# Reading a minibinder's interface with a Nitratiruptor protein

The surface this binder covers has two parts: a helical face rich in methionine, with leucine, tryptophan and lysine alongside, and a neighbouring patch built largely from loops. It belongs to a formylmethanofuran dehydrogenase subunit E domain-containing protein from an unclassified Nitratiruptor. The binder is a 78-residue minibinder with three helices. All complexes here are computer models, and the outcomes are predicted from them rather than measured.

Target sequence: MEYPKFFDQVESITMYDPLSDFLGAFENGLVDIHYKDIALFAGHSCPTVAGCYLMAKIGLQKLFPDTLPRRGEIEVHVSGARDEGVNGVIGNTLAYICGVNDESGFKGIGPKFDRSNKLFFSKGFSSQVRLKRIDTQKHIDLSYDPSIVPPHPQMKELMQTVLMGKGGIEERKKFQTLWQERVAKILLNKELWSQLVQIH

Starting binder: GSEEEEKIKDKLFDLLYDFWSHGNYDSEKITEKAMEIISDYKKNYDPSDDELYEVIEFFDFLYTFLFISHFNLFKYLQ

Predicted complex (target, then binder):
């Protein structure tokens, strides 16, 4: 599987996964979630998926300042409706990172390792996303503003050409390059992260 | 399609691109503005059902691509 090289420049999100530890899937339950894994799960790499990485990277560090984030023991709350805008992508992608799901998730082993009923939409709070620790009930509220890194000025014309089935291989390649260039700027310019992701 | 159809598609593209490029996915406002454009198209050019369907399918396609969310503008035609 080949992908843009900048994917490998993005720091992983290191987490402790108690279920994986218990079942021996990953050594000592240590998992490293890479941006390429996130993009593979989502099915694409776009400003929204990049935002999910940022919100998780920033939010989990704040929520777990002295320990690794505990995968499967975090609730993901999305303020808006699941079928509106990008809310579904945000919720599902953050749930993947955090190792949780809606009612369809793994029900656990006895009283432990339940991954279900930990992804919620339509919660109506003022920010966009809430990540909540199950062990302490502490939470962090986050909002993502991709407009801090606007698309390339040529993207409007290229997108119209490509999406309307016009243009050739050269236009499609340039569209792809500029599309991923914006994603790279979001993911790699850490000096912009405090503007891209607002903590409430 | 006709020259008028292409112009309306351009207006709808401009609408969706402006919202998307600014990170604004207020679907209610997008719908309101899209329906204003569609209403003007119907009044000023009296398009055939096929021409109107092409414009709406184009909008729904773009919305789905840009916002990674299904949209059905047809349900607002009454």
């Amino acid at each position: 599987m080949e992908y843009p090289k900048f994917f490998d420049q993005v720091e992983s999100i290191t987490m402790y996964d108690p279920l994986s530890d218990f079942l021996g899937a990953f050594e000592n339950g240590l998992v490293d979630i890479h941006y390429k894994d996130i993009a593979l799960f989502a099915g694409h790499s776009c400003p929204t998926v990049a935002g999910c990485y940022l919100m998780a990277k920033i939010g989990l560090q704040k929520l777990f300042p002295d320990t690794l984030p505990r995968r499967g023991e975090i609730e993901v709350h999305v303020s808006g409706a699941r079928d509106e805008g990008v809310n579904g992508v945000i919720g599902n992608t953050l749930a993947y990172i955090c190792g949780v799901n809606d009612e369809s998730g793994f029900k656990g082993i006895g009283p432990k390792f339940d991954r279900s009923n930990k992804l919620f939409f339509s919660k109506g709070f003022s920010s966009q996303v809430r990540l909540k620790r199950i062990d302490t009930q502490k939470h962090i509220d986050l909002s993502y503003d991709p407009s801090i890194v606007p698309p390339h000025p040529q993207m409007k014309e290229l997108m119209q050409t490509v999406l309307m089935g016009k243009g050739g291989i050269e236009e499609r390649k340039k569209f792809q390059t500029l599309w991923q260039e914006r994603v790279a700027k979001i993911l790699l310019n850490k000096e912009l992260w405090s503007q891209l992701v607002q903590i409430h | 399609g006709s020259e008028e159809e292409e112009k309306i598609k351009d207006k709808l593209f401009d609408l969706l691109y402006d919202f998307w490029s600014h990170g604004n996915y207020d679907s209610e406002k997008i719908t309101e503005k899209a329906m204003e454009i569609i209403s003007d198209y119907k009044k000023n050019y009296d398009p055939s059902d096929d021409e109107l369907y092409e414009v709406i399918e184009f909008f729904d396609f773009l919305y789905t691509f840009l916002f990674i969310s299904h949209f059905n503008l047809f349900k607002y035609l009454q």

Mutations always refer to the binder, and each mutant is built on and compared with the best design so far.

## D10S and I68Q

What happens with serine at position 10 in helix 1 and glutamine at 68, just past helix 3?

Prediction: Affinity increases. S10 keeps the aspartate's hydrogen bond to target Q160. Where I68 lay against target H44 and V89, Q68 lies against V86 and V89, and binder F67 gains a backbone hydrogen bond with V86. A closer fit to this loop may help, though neither mutation is tested alone. Both carry forward.

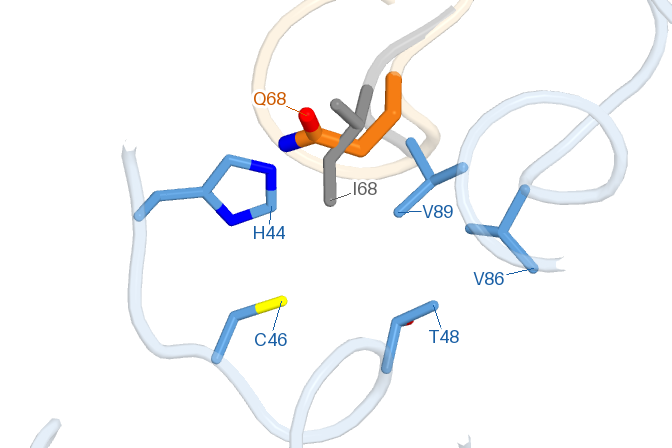
I68Q near target H44, V86 and V89, with the old side chain gray, the new one orange and target residues blue. Each close-up shows one of several predicted models, with close polar atoms joined by dashes; the text goes by what most predictions agree on, which may be fewer bonds.

## F13H and Q68W

How does the design fare with histidine at 13 in helix 1 and tryptophan at loop position 68?

Prediction: The modelled affinity decreases. F13 packs against target K156, M159 and Q160; the more polar histidine keeps the latter two and hydrogen-bonds to the K156 backbone. W68 trades target V86 for H44, and binder F67 loses its backbone bond. Either change could be responsible, and neither is kept.

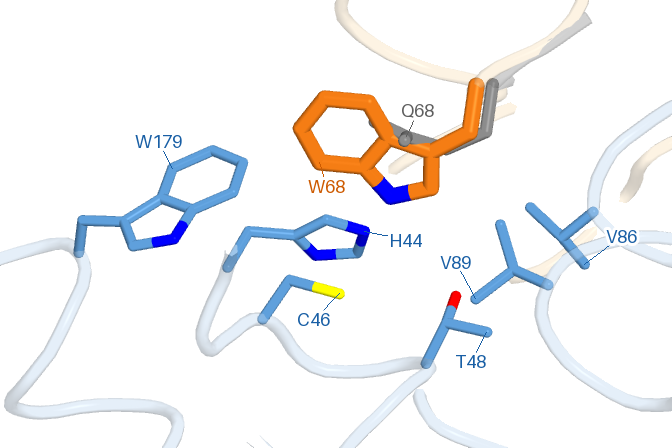
Q68W among target H44, V86, V89 and W179.

## Y17W and Y25E

What follows from tryptophan at 17 in helix 1 and glutamate at 25 in the next loop?

Prediction: This pair lowers predicted affinity. W17 still covers target P151, M155, K156 and M159, but lacks the tyrosine's hydrogen bond to the K156 backbone. E25 gives up packing on target V86 and only grazes G85. Binder S27, F65 and F67 also lose contacts, suggesting a wider loosening. Both tyrosines stay.

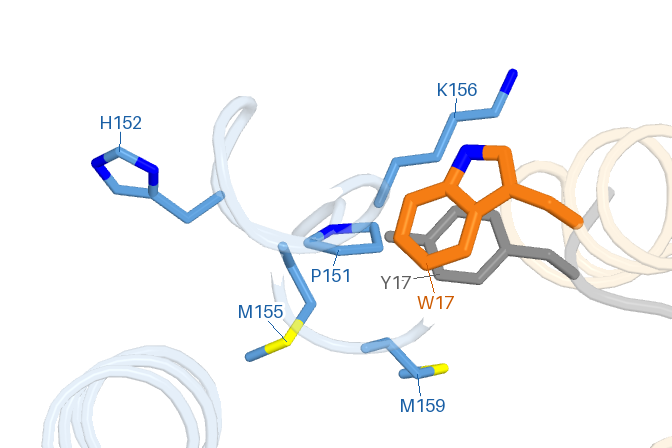
Y17W beside target P151, M155, K156 and M159.

## E6D and F65M

What is the effect of aspartate at 6 in helix 1 with methionine at 65 in helix 3?

Prediction: Computed affinity decreases. F65 spans target M159, L163 and W179, whereas methionine reaches only L163, so the broad ring probably fills this hydrophobic site better. Position 6 also loses its salt bridge to target K166, and binder F61 and F67 lose contacts. The mutant is dropped.

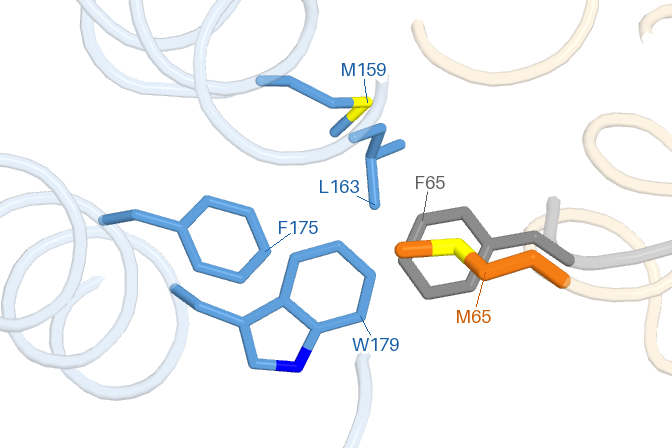
F65M facing target M159, L163 and W179.

## F13P, Y25W and L66K

What do proline at 13 in helix 1, tryptophan at loop position 25 and lysine at 66 in helix 3 do together?

Prediction: Predicted affinity decreases sharply. The mutant has no reliable modelled position on the target, so its contacts cannot be read. Proline tends to break helices, and lysine puts a charge where leucine met target M159. Both are plausible causes, while the effect of W25 is unknown. None is retained.

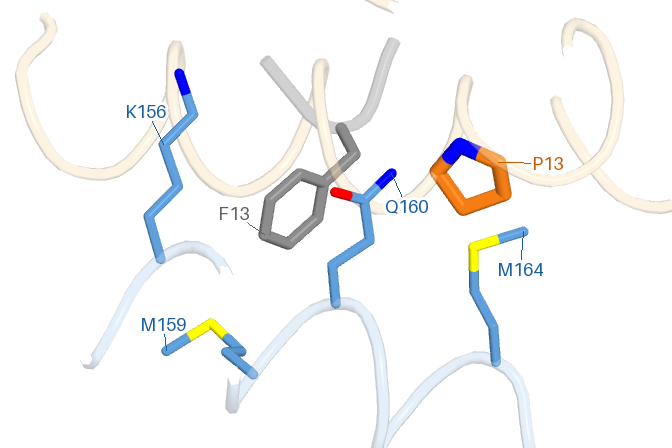
F13P near target K156, M159 and Q160, with the mutant laid onto the earlier design's pose.

## E6R and H22N

How does helix 1 respond to arginine at 6 and asparagine at 22?

Prediction: Expected affinity is essentially unchanged. R6 replaces the salt bridge to target K166 with a nearby like charge, while position 22 only brushes target S147 in either form. The salt bridge apparently contributes little. The best design so far stands.

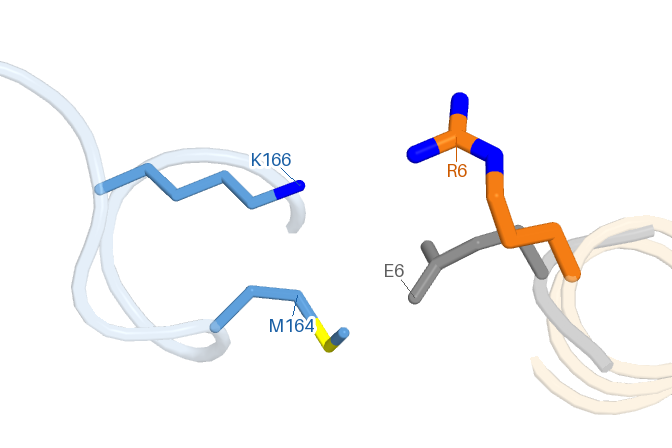
E6R beside target M164 and K166.

## S21A, H22S and G23S

What comes of alanine at 21 and serines at 22 and 23, where helix 1 runs into a loop?

Prediction: An increase in predicted affinity results. A21 packs on target P151 as serine did, and position 22 remains marginal. Glycine 23 hardly reached the target, but S23 rests on P146 and hydrogen-bonds to the S147 backbone. That is a likely source of the gain, although the mutations are not separated. All three carry forward.

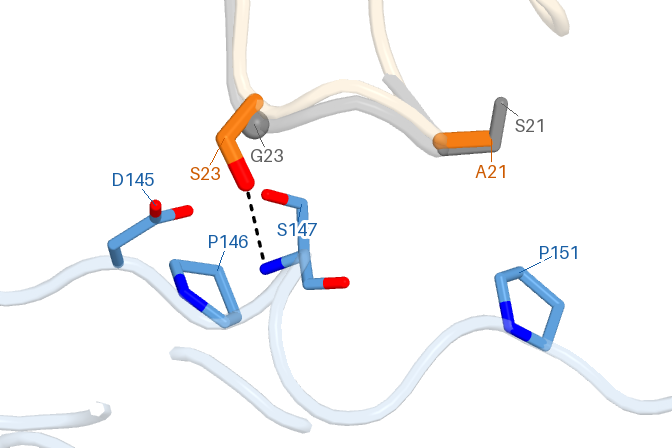
S21A and G23S along target D145, P146, S147 and P151.

## E6D and Y53Q

What happens when aspartate at 6 is paired with glutamine at 53 in helix 3?

Prediction: Modelled affinity stays about level. This time the shorter acid preserves the salt bridge to target K166, and position 53 has no lasting target contact before or after. The pair is not adopted.

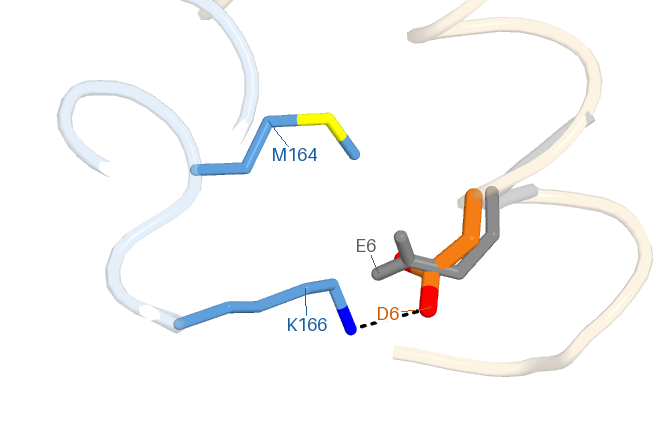
E6D near target M164 and K166.

## A21W and Q68N

How do tryptophan at 21 in helix 1 and asparagine at loop position 68 affect the design?

Prediction: They decrease computed affinity. W21 keeps target P151 and adds contacts with S147, P150 and R182, but binder W20 loses P151 and S23 loses its bond to S147, perhaps through crowding. The shorter N68 keeps only V89 of the target T48, V86 and V89 that glutamine now touches. Both mutations are discarded.

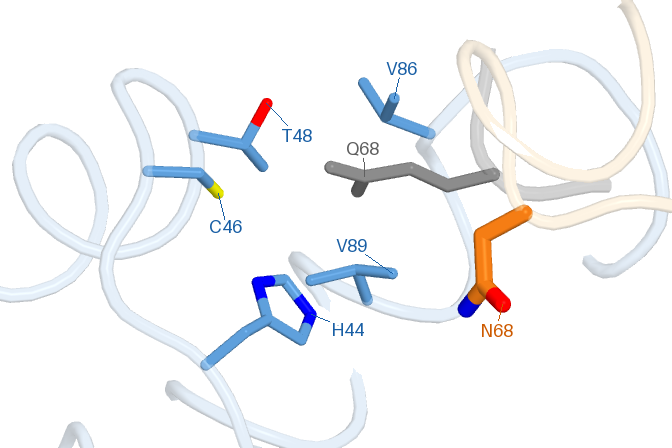
Q68N next to target T48, V86 and V89.

## F58M and S69F

What is expected from methionine at 58 in helix 3 and phenylalanine at loop position 69?

Prediction: There is a large decrease in predicted affinity. M58 still packs on target M164. F69 loses serine's hydrogen bond to the target G85 backbone and sits against acidic D83 and E84, unlikely partners for a nonpolar ring. Binder S10 and F67 lose hydrogen bonds too. The loop is the likelier trouble spot, but both mutations are dropped.

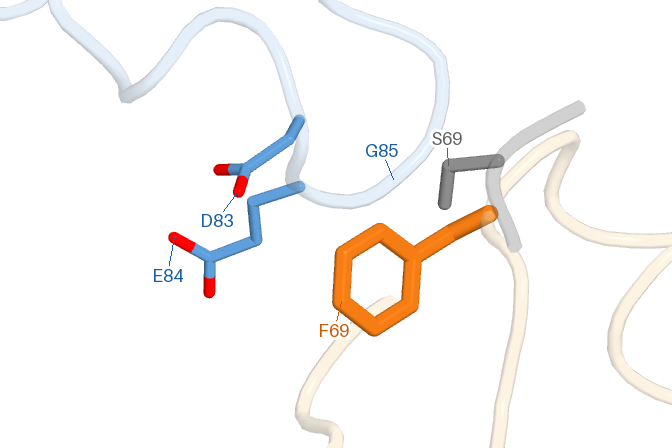
S69F against target D83, E84 and G85.

## K9L, F61M and L62R

What results from leucine at 9 in helix 1, with methionine at 61 and arginine at 62 in helix 3?

Prediction: Expected affinity decreases. R62 packs on target L163 and hydrogen-bonds to its backbone, where leucine made only glancing contact. However, position 9 loses target M164, position 61 loses L163, and binder E6, S10 and F58 also lose contacts. These losses seem to outweigh the gain, and nothing is kept.

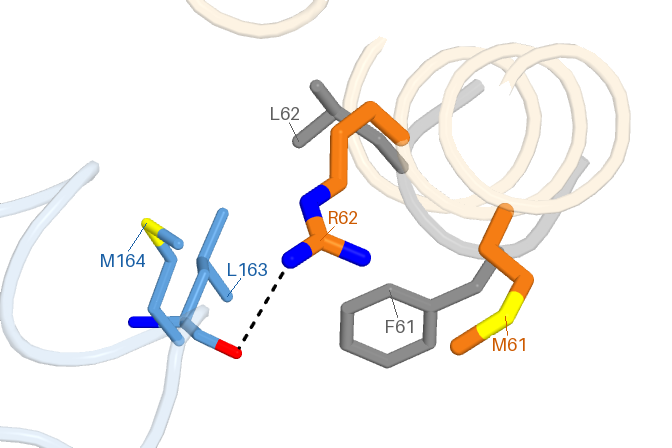
L62R and F61M beside target L163 and M164.

## E6D and L62V

How does aspartate at 6 fare alongside valine at 62 in helix 3?

Prediction: Here the modelled affinity increases. V62 packs on target L163, which leucine scarcely met, and D6 adds packing on M164 while keeping the K166 salt bridge. E6D brought no gain with Y53Q, which points toward valine or the combination. Both carry forward.

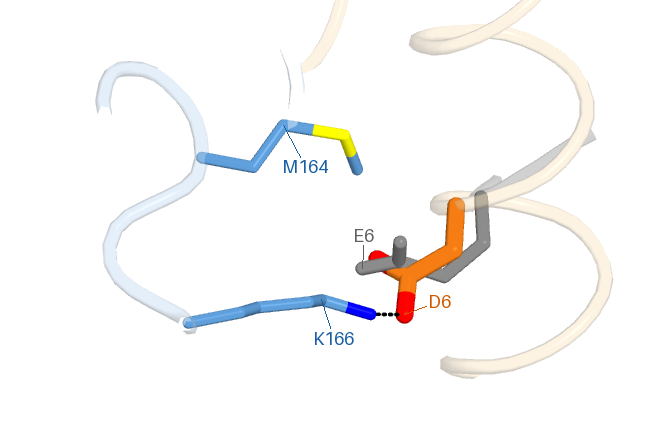
E6D in this mutant, with target M164 and K166.

## S2K and I8A

What do lysine at 2 and alanine at 8, both in helix 1, change?

Prediction: Computed affinity hardly moves. Neither position holds a stable contact with the target in either form, which probably explains the result. The best design so far remains.

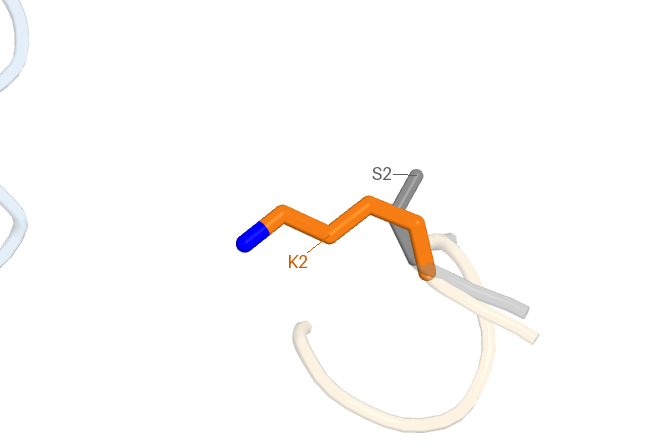
S2K, with no target residue close enough to draw.

## E57D and T64S

What is the effect of aspartate at 57 and serine at 64 in helix 3?

Prediction: No real change in affinity is expected. Both mutations shorten a side chain while keeping its chemistry, and neither site engages the target consistently. They are not adopted.

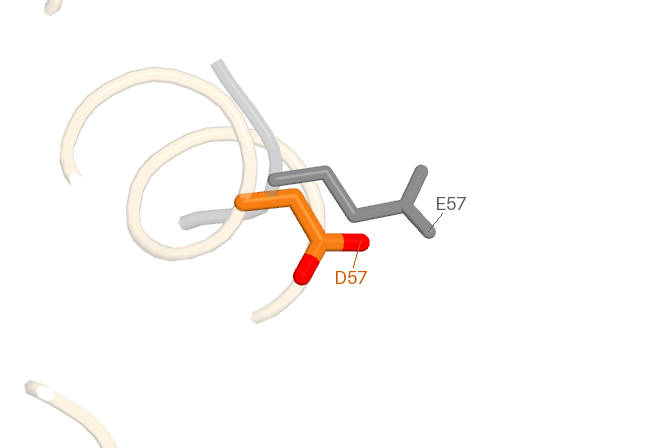
E57D, with no target residue near enough to show.

## Y25F and K42R

What follows from phenylalanine at loop position 25 and arginine at 42 in helix 2?

Prediction: Predicted affinity holds about steady. F25 packs on target V86, which tyrosine by now only skims, and position 42 stays without a lasting contact. The contacts do not explain why the added packing brings no gain. Neither mutation is kept.

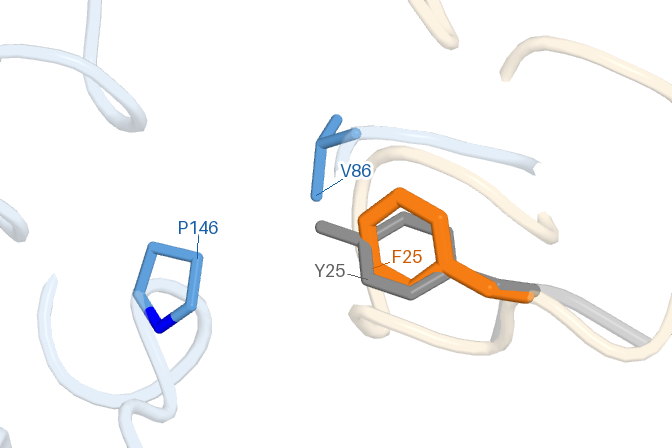
Y25F near target V86 and P146.

## D18G, Q68E and S69T

How does the design respond to glycine at 18 in helix 1, with glutamate at 68 and threonine at 69 in the loop?

Prediction: Modelled affinity decreases. G18 loses a salt bridge to target K156, and glycine may weaken the helix. E68 keeps glutamine's packing and adds a hydrogen bond to target T48, while T69 moves its hydrogen bond from the target G85 backbone to that of D83. Binder F67 loses its bond to V86. The causes cannot be separated, and the mutant is dropped.

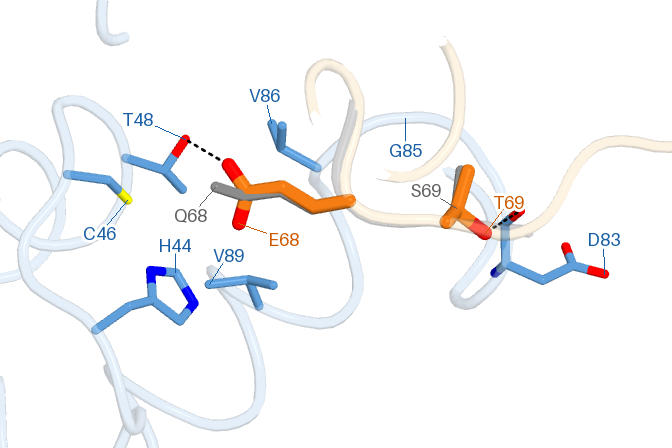
Q68E and S69T among target T48, D83, G85, V86 and V89.

## The resulting design

The best design overall carries E6D, D10S, S21A, H22S, G23S, L62V and I68Q. Its predicted affinity is far higher than the start's, and its interface is modelled with confidence.

Final binder: GSEEEDKIKSKLFDLLYDFWASSNYDSEKITEKAMEIISDYKKNYDPSDDELYEVIEFFDFVYTFLFQSHFNLFKYLQ

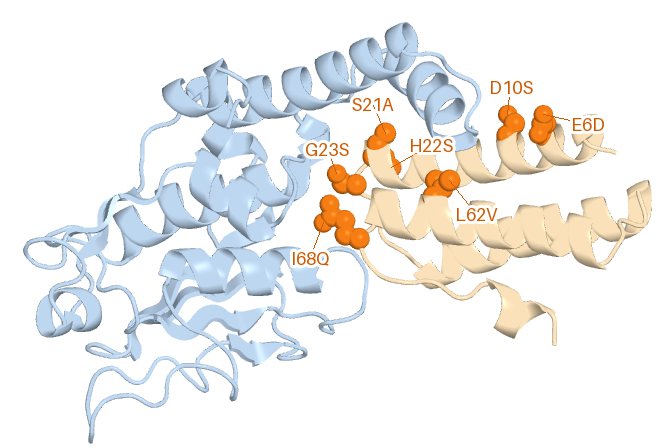
The final complex, with the target pale blue, the binder pale orange and side chains that differ from the start as orange spheres.

## What this target wants

The predictions favor aromatic binder residues at 13, 17, 20 and 65 around target M159, with tyrosine at 17 also bonding to the K156 backbone. Hydrophobic L66 adds to this core, while F58, F61 and V62 cover target L163 and M164. Around it, binder D14 and D18 pair with target K156, and S10 bonds to Q160. The charge at binder position 6 seems to matter little.

At the target's loops, the models favor small binder residues at 21, 23 and 69, with the serines at 23 and 69 bonding to the target backbone. They also favor glutamine at 68, with binder F67 bonded to the target V86 backbone, a link lost in several mutants with lower predicted affinity.

Since mutations came in groups, the cautions are inferences. The predictions argue against proline or glycine within helix 1, charge at 66, bulky rings at 21, 68 or 69, and replacing the phenylalanines at 13, 61 and 65.